# Editing an antibody Fv against a cupin domain-containing protein

The target was a cupin domain-containing protein from Pseudomonadota: MSTSKPKIACSHLADSQWERKGLRGFLEYRDLGVVEATEGRFGANVGRAFQAFKPGADAPMHYHTVGFHLTYVLKGWSRSYYEGLGEVVLRAGDCLTYEGEIPQAHLEYSEDFEVLQVTMPADFPTVPIDRK

The starting Fv, numbered sequentially along each chain, was: VH: DVQLQESGPSLVKPSQTLSLTCSVTGDSSRYHFWSWIRKFPGNRLEYMGYVFYNGATGYNPSLKSRISITRDTSKNQYYLDLNSVTTEDTATYYCANGFPKYWGQGTLVTVSA VL: DIVLTQSPATLSVTPGNSVSLSCRASQSIGLLYHWYQQKSHESPRLLIKFLFILESGIPSRFSGSGSGTDFTLSINSVETEDFGMYFCQQQYSPHRTFGGGTKLEIK

Predicted complex (target, then binder):
């Protein structure tokens, strides 16, 4: 008998827990149950700012070892750099999607910033890059 | 699609520097870094390193003291330099995109006195 | 270094039979591994990426499975065009490594 996770995950905001475990100490994250439901094939979370952006909250050049990454802004805005696109400001309702290992930097975000992120796979390394 | 082609010497003497060129043609604008991989006699593959189009690199730790991967984006060419070669560096050398998905045809380099 | 150990080194099969090729990682690498095929006189060809994603143009008789440190490439009903070398590769570390390969040959 296979011990498998449920194929359906339902996450209600009112019952959700927010965790401050990211490398960027100004964001907190809500798990959506996708990792467990897909046995790690996909990841998804909602991130939100709990403090106003201050110097040092940015993320310098890096890439993620992913096959797929989606960012959908729910509130506020962010300013980032993506290799091949340049500097971009994403506002509520905007979506950015890429495949593969794309050099990027996260430059700034609004104090009410909130974002949905989806990845394949769920767990992946983040690798720093020196930009010239 | 993207096409890659290795070029350079097929014979190098021990202690010399092995220098290869990867020429990239086709729709390469969507690919952000490029790799060198070699296949030894006996079918063992070794990832050597990569270079981003902005010049940043990552190298195999066992090679880091003698490897250099560079690029000339105006020519769409990427270069491998491997210093102080020995007969143990005899292999077929491939360039590839960073993943890799697209590979060159490979070039056999023999290191012998 | 993350070591990938492939077994068997050589696998002889009659066309039409199914086979499984093993790749074992020296540490957990999640889903961050890929399978390549290399036929005689050809460059390596990507078959499967991130454990379970079949690359475009690859026949559905190829599939990947596994978890933790044990990974398997399966070929259902081997065809004569499938003979050659098979390599696994990990992308978990920036220093990427390949397995030693499995030669699939006609019995």
């Amino acid at each position: 008998m296979s011990t498998s996770k449920p194929k359906i995950a339902c996450s209600h905001l009112a019952d959700s827990q927010w965790e401050r475990k990211g490398l960027r100490g100004f964001l907190e994250y809500r798990d959506l149950g996708v990792v467990e439901a897909t046995e790690g094939r996909f990841g998804a979370n909602v991130g939100r700012a709990f403090q106003a952006f201050k110097p040092g909250a940015d993320a310098p050049m890096h890439y993620h070892t992913v096959g797929f990454h989606l960012t959908y802004v729910l509130k506020g805005w962010s300013r980032s750099y993506y290799e091949g696109l340049g500097e971009v400001v994403l506002r509520a309702g905007d979506c950015l999607t890429y495949e593969g290992e794309i050099p990027q930097a996260h430059l700034e975000y609004s104090e009410d910033f909130e974002v949905l992120q989806v990845t394949m796979p769920a767990d992946f390394p983040t690798v720093p890059i020196d930009r010239k | 699609d993207v096409q890659l082609q290795e070029s350079g010497p097929s014979l190098v003497k021990p202690s010399q520097t092995l220098s290869l060129t990867c020429s990239v043609t086709g729709d390469s604008s969507r690919y952000h870094f490029w790799s060198w991989i070699r296949k030894f006699p006996g079918n063992r593959l070794e990832y050597m390193g990569y270079v981003f189009y902005n010049g940043a690199t990552g190298y195999n730790p066992s090679l880091k003291s003698r490897i250099s991967i560079t690029r000339d984006t105006s020519k769409n060419q990427y270069y491998l330099d491997l210093n102080s070669v020995t007969t143990e560096d005899t292999a077929t050398y491939y360039c590839a995109n960073g993943f890799p998905k697209y590979w060159g045809q490979g070039t056999l380099v023999t290191v012998s006195a | 270094d993350i070591v990938l150990t492939q077994s068997p080194a050589t696998l002889s099969v009659t066309p039409g039979n199914s086979v499984s090729l093993s790749c074992r990682a020296s540490q957990s690498i999640g889903l961050l591994y890929h399978w390549y095929q290399q036929k005689s006189h050809e460059s390596p060809r990507l078959l499967i990426k991130f454990l379970f994603i079949l690359e475009s143009g690859i026949p559905s008789r190829f599939s990947g499975s596994g978890s933790g440190t044990d990974f398997t490439l399966s070929i259902n009903s081997v065809e004569t065009e499938d003979f050659g070398m098979y390599f696994c590769q990990q992308q978990y570390s920036p220093h990427r490594t390949f397995g030693g390969g499995t030669k699939l040959e006609i019995k």

All structures and effects on binding were computed, and none was measured.

## Heavy H32Y

We begin in CDR-H1, where heavy H32, which rested against target E83, became tyrosine. The variant was predicted to bind far better than the start and became the reference, the best design so far and the base for further edits. Tyrosine kept the contact, hydrogen-bonded to the backbone of target E83 and reached target I102 and P103. Its longer ring system probably bridged a gap that histidine could not.

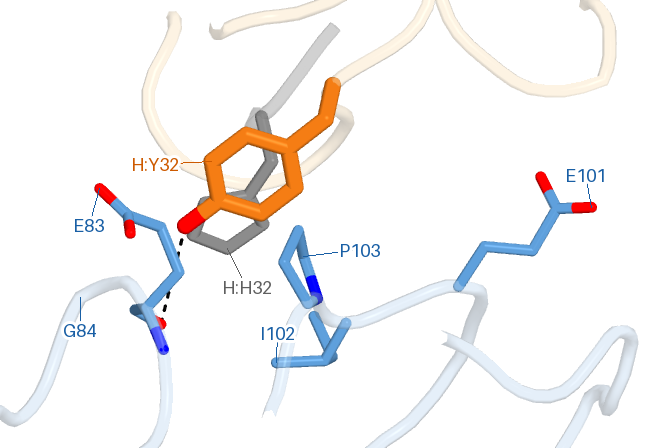
Heavy H32Y, with the old side chain in gray, the new one in orange and target residues including E83, I102 and P103 in blue. The close-ups each come from a single predicted structure, whose polar contacts are dashed; the text counts only contacts that most of the models share.

## Light F52L+P94K

Light F52 in CDR-L2 lay against target R41, F42 and M120, while light P94 in CDR-L3 grazed target Y63. With leucine and lysine in their places, predicted binding was far worse. Leucine held only target R41, and lysine just brushed target V127. Losing the aromatic ring may have hurt, as may losing proline's rigidity.

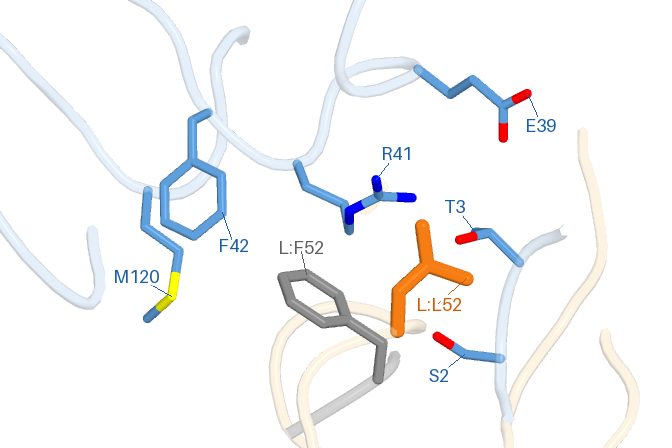
Light F52L beside target R41, F42 and M120.

## Light L31M+Y92W

Next, methionine replaced light L31, which touched target R41, and tryptophan replaced light Y92, which touched target P125. The pair was expected to enhance affinity and joined the reference. Methionine spanned target G40, R41 and P121, and tryptophan covered target D123, F124 and P125. A longer chain and a broader ring plausibly buried more surface, though neither was tested alone.

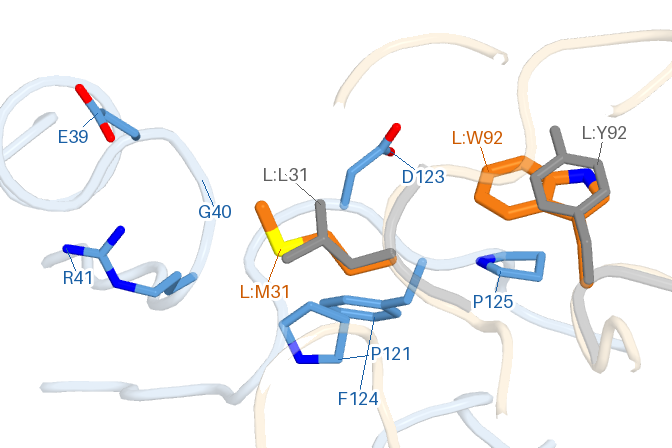
Light L31M+Y92W with target G40, R41, P121, D123, F124 and P125.

## Heavy Y32F + light W92T

Here heavy Y32, hydrogen-bonded to target E83, became phenylalanine, and light W92, lying across target D123 to P125, became threonine. This variant was predicted to bind far worse. Phenylalanine preserved the packing but had no hydroxyl for the hydrogen bond, and threonine made no lasting contact. Either loss could account for the drop.

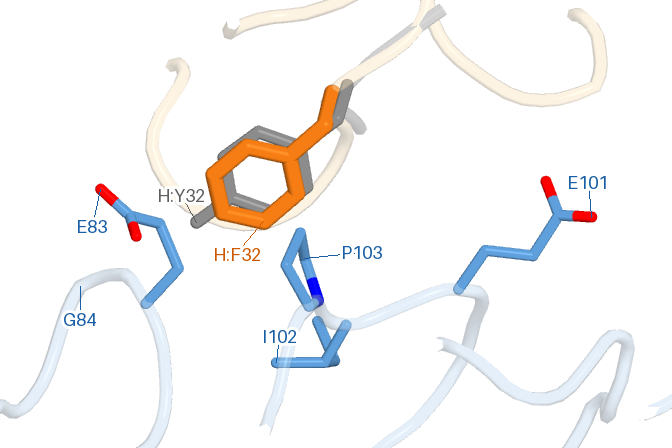
Heavy Y32F near target E83, I102 and P103.

## Heavy F52W + light F52N

Both chains had an F52. The heavy one, against target Y63 and I129, became tryptophan, and the light one, against target R41, F42 and M120, became asparagine. Expected affinity fell sharply. Tryptophan added target P103, but asparagine lost its hold and the pose shifted. The small amide was probably a poor substitute for a ring, although tryptophan's bulk may also have contributed.

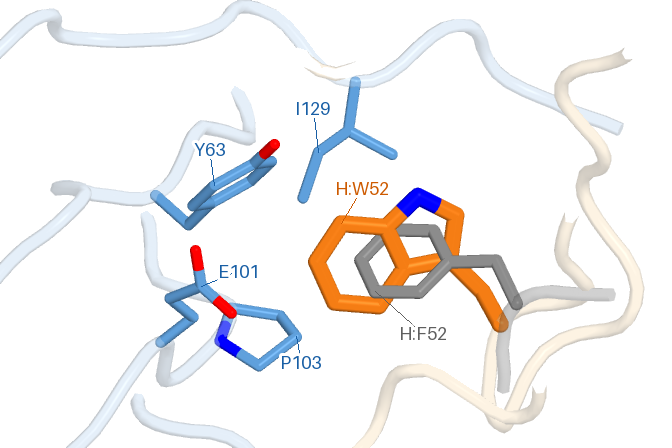
Heavy F52W among target Y63, P103 and I129.

## Light L32T+F52Q

Light L32 in CDR-L1 met target T65, P121, F124 and P125, and light F52 met target R41, F42 and M120. Changing them to threonine and glutamine was expected to reduce affinity greatly. Threonine gave up target P121. Glutamine kept target R41 and hydrogen-bonded to the backbone of target E39, which apparently did not repay the lost nonpolar packing.

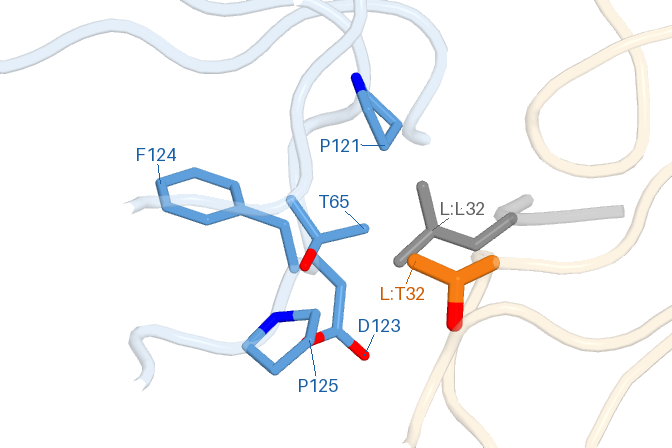
Light L32T with target T65, P121, F124 and P125.

## Light L32V+Y33L

Light L32, with those same contacts, now became valine, while its neighbor Y33, which had no stable contact with the target, became leucine. The variant was predicted to bind better, and both edits were carried forward.

Valine only skimmed the target, yet light F50 gained target T65 and P121, and light P94 gained target V127. The edited residues' own contacts did not explain the improvement. Perhaps the smaller side chains let nearby loops settle closer.

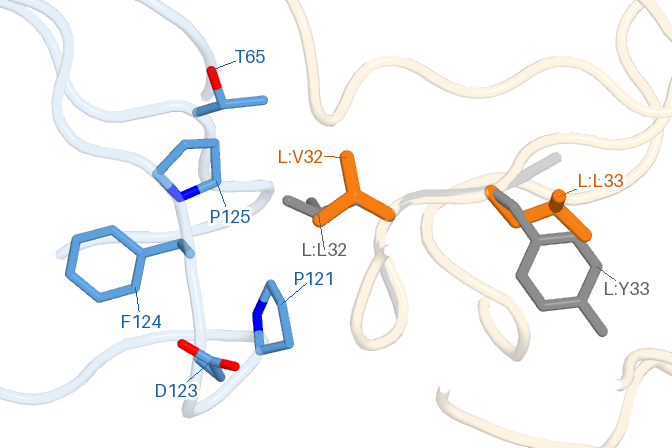
Light L32V+Y33L shown with target T65, P121, D123 and P125.

## Heavy F52H + light F52Q

In this reference, heavy F52 touched target Y63 and I129, and light F52 touched target R41 and M120. Histidine and glutamine, respectively, gave far worse predicted binding. Histidine moved to target E83 and P103, and glutamine retained only target R41. Both positions had lost hydrophobic partners, a likely cost of making them polar.

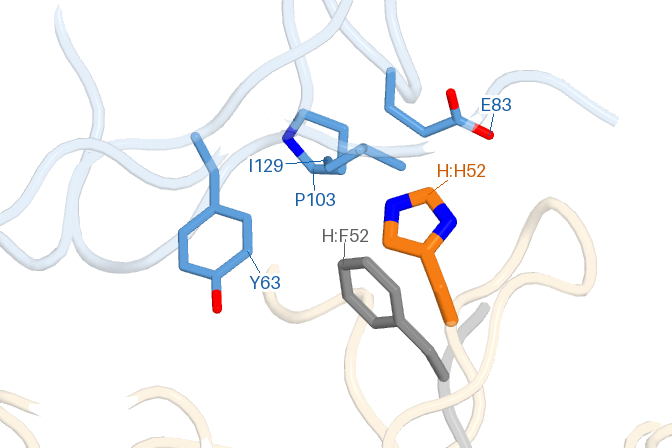
Heavy F52H with target Y63, E83, P103 and I129.

## Heavy Y32D + light F50S

Aspartate replaced heavy Y32, which sat on target E83 and P103. Serine replaced light F50, which nestled among target T65, V66, G67, M120 and P121. The variant was predicted to bind far worse. It could not be placed reliably on the target, so its contacts are unknown. Removing two rings and introducing a negative charge near target E83 were plausible causes.

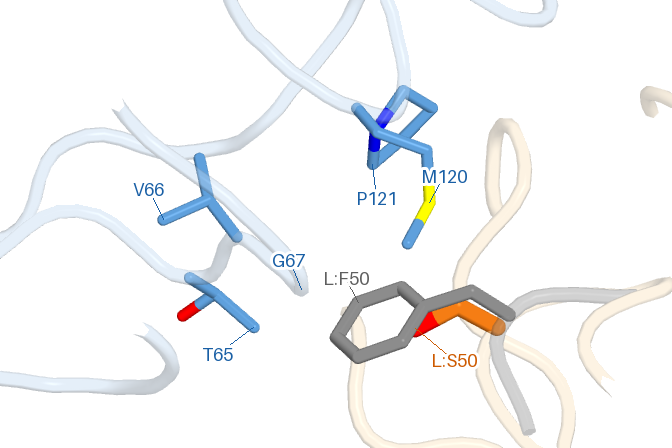
Light F50S, laid onto the reference pose, with target T65, V66, G67, M120 and P121.

## Heavy F52H + light F50Y

Heavy F52, on target Y63 and I129, again became histidine, while light F50, on target T65 to G67, M120 and P121, became tyrosine. Together they were expected to reduce affinity. Tyrosine kept those contacts and added a hydrogen bond to the backbone of target V66, whereas histidine touched only target P103. That pointed to the heavy edit, without proving the tyrosine harmless.

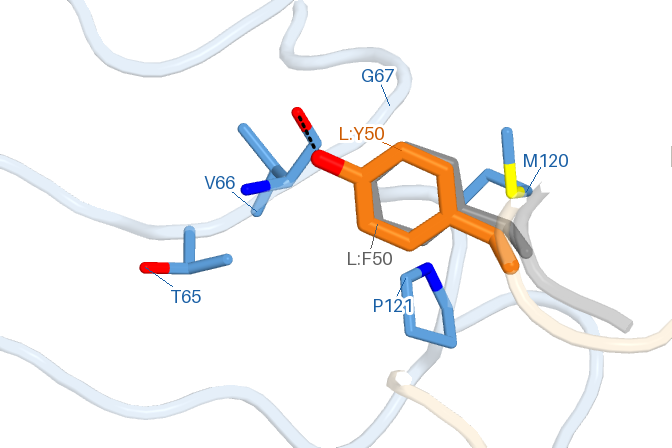
Light F50Y against target T65, V66, G67, M120 and P121.

## Heavy Y32A + light F52H

Now heavy Y32, on target E83 and P103, became alanine, and light F52, on target R41 and M120, became histidine. The prediction was for worse binding. Alanine scarcely reached the target, and histidine lost target M120. Heavy Y53 and N54 formed backbone hydrogen bonds to target E83, but these seemingly could not make up the difference.

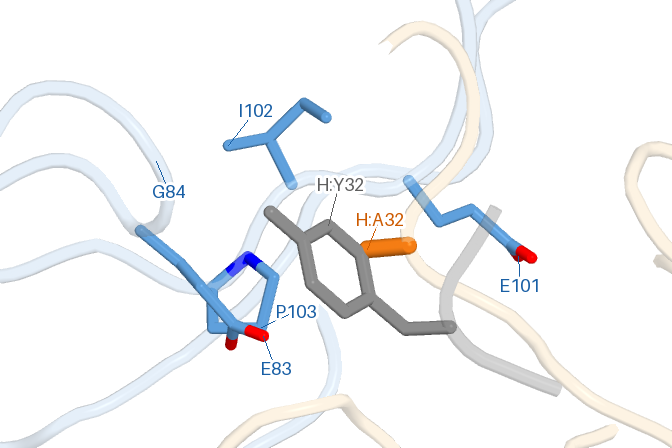
Heavy Y32A near target E83, E101, I102 and P103.

## Heavy Y32H + light W92Y

This variant restored the starting residues at heavy Y32, which bonded to target E83, and light W92, which covered target D123 to P125. It was predicted to bind worse. Histidine made no persistent contact, and tyrosine reached only target P125. The larger rings appeared useful, at least as a pair.

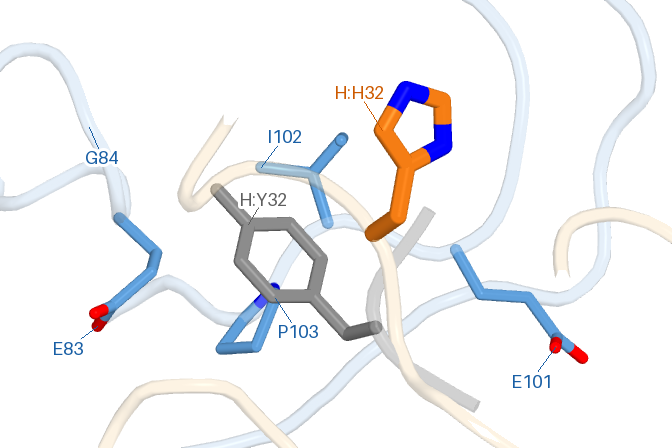
Heavy Y32H beside target E83, I102 and P103.

## Heavy R30D+F52L

Heavy R30 in CDR-H1 formed a salt bridge with target E99, and heavy F52 leaned on target Y63 and I129. Substituting aspartate and leucine lowered the expected affinity. Aspartate lost the bridge and merely grazed target I102, while leucine kept only target I129. Both the charge reversal and the lost ring-to-ring contact could have mattered.

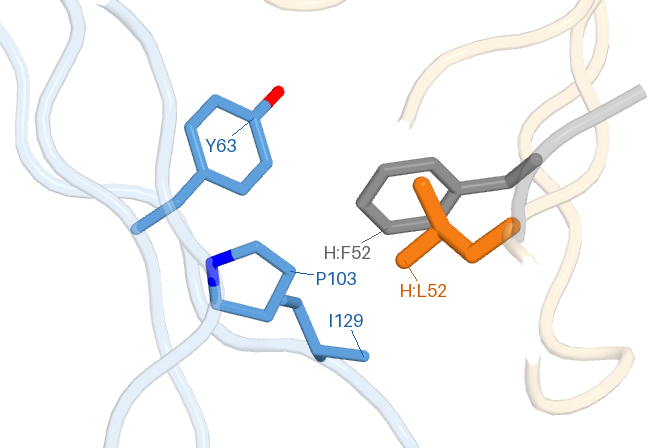
Heavy F52L with target Y63, P103 and I129.

## Light V32T+F52L

Light V32, in faint contact with target T65, P121, D123 and P125, became threonine. Light F52, on target R41 and M120, became leucine. Predicted binding was far worse. Threonine still brushed target T65 and P125, and leucine again missed target M120. Hydrophobicity alone seemed insufficient at light 52, though threonine's polarity may have added a cost.

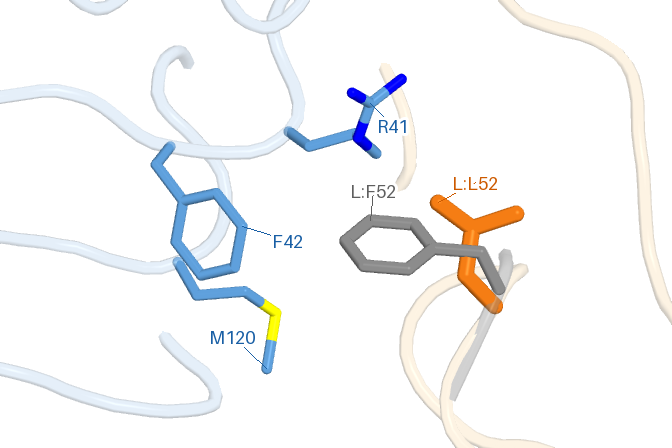
Light F52L shown with target R41, F42 and M120.

## Light F52D

Here the only edit put aspartate in place of light F52, the ring against target R41 and M120. It was expected to reduce affinity. Aspartate formed a salt bridge with target R41 but left target M120 behind. Pairing charges was apparently worth less than packing a ring against both side chains.

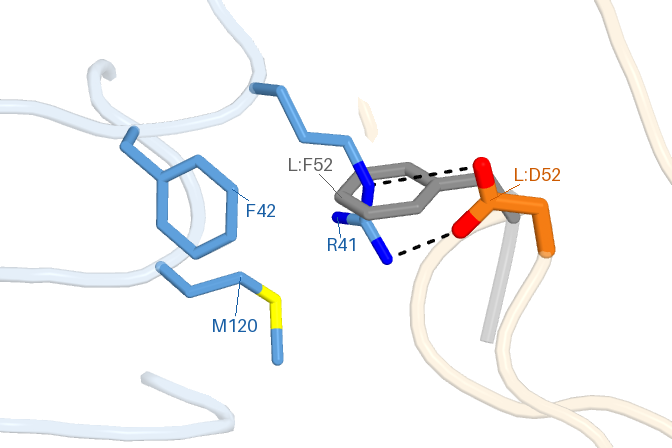
Light F52D near target R41, F42 and M120.

## Light F52S

The same ring, on target R41 and M120, was next exchanged for serine. This variant was predicted to bind worse. Serine held neither partner, probably because it was too short and polar for this patch.

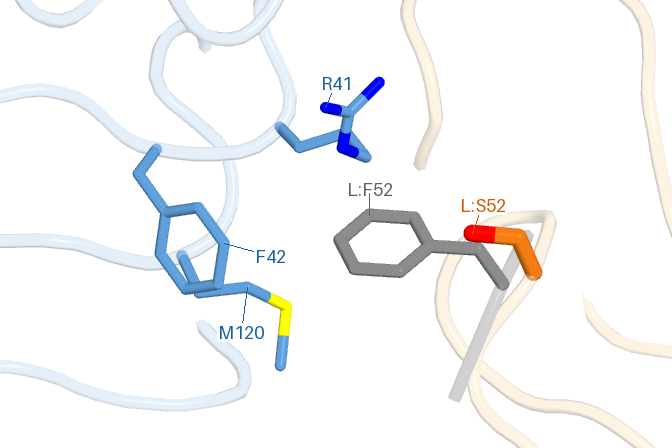
Light F52S beside target R41, F42 and M120.

## Light F50L

Leucine replaced light F50, which contacted target T65, V66, G67, M120 and P121. On its own, this edit was expected to reduce affinity greatly. Only the contact with target V66 survived, suggesting that a flat ring fitted this surface in a way that a branched chain could not.

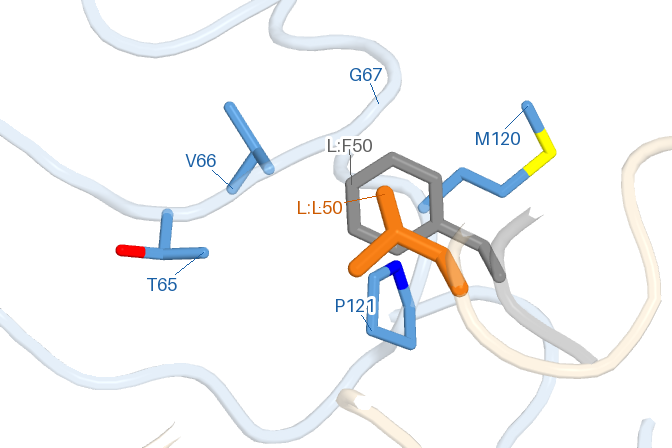
Light F50L among target T65, V66, G67, M120 and P121.

## Heavy H32Y + light L31M+L32V+Y33L+Y92W

The best design carried these five edits and was predicted to bind far better than the start, with a confidently modelled interface: VH: DVQLQESGPSLVKPSQTLSLTCSVTGDSSRYYFWSWIRKFPGNRLEYMGYVFYNGATGYNPSLKSRISITRDTSKNQYYLDLNSVTTEDTATYYCANGFPKYWGQGTLVTVSA VL: DIVLTQSPATLSVTPGNSVSLSCRASQSIGMVLHWYQQKSHESPRLLIKFLFILESGIPSRFSGSGSGTDFTLSINSVETEDFGMYFCQQQWSPHRTFGGGTKLEIK

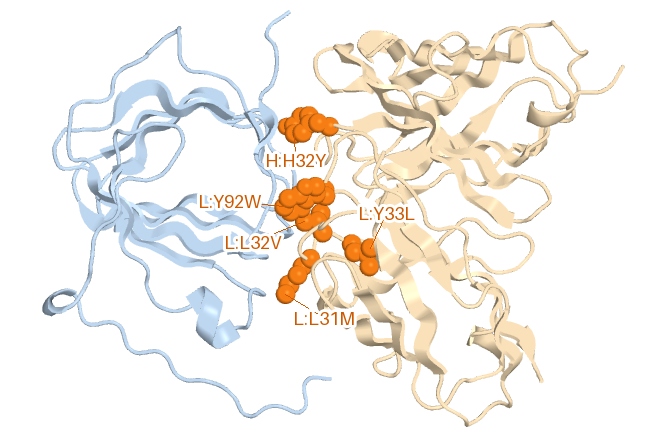
The whole final complex, with the target in pale blue, the binder in pale orange and side chains that differ from the start as orange spheres.

So what did this target want? The predictions favored aromatic rings on its nonpolar patches. Single edits made the clearest case for three: tyrosine at heavy 32, reaching target P103 and the backbone of target E83; phenylalanine at light 50, over target T65 to G67, M120 and P121; and phenylalanine at light 52, across target R41 and M120.

Paired edits gave less direct support to heavy F52 on target Y63 and I129, light W92 on target D123 to P125, flexible light M31, compact light V32 with L33, and positive heavy R30 opposite target E99. Light Q91 and R96 made polar contacts with target E101 but were never varied.

The predictions argued against trading the interface rings for small, aliphatic or more polar side chains, even when the variant gained a hydrogen bond or a salt bridge.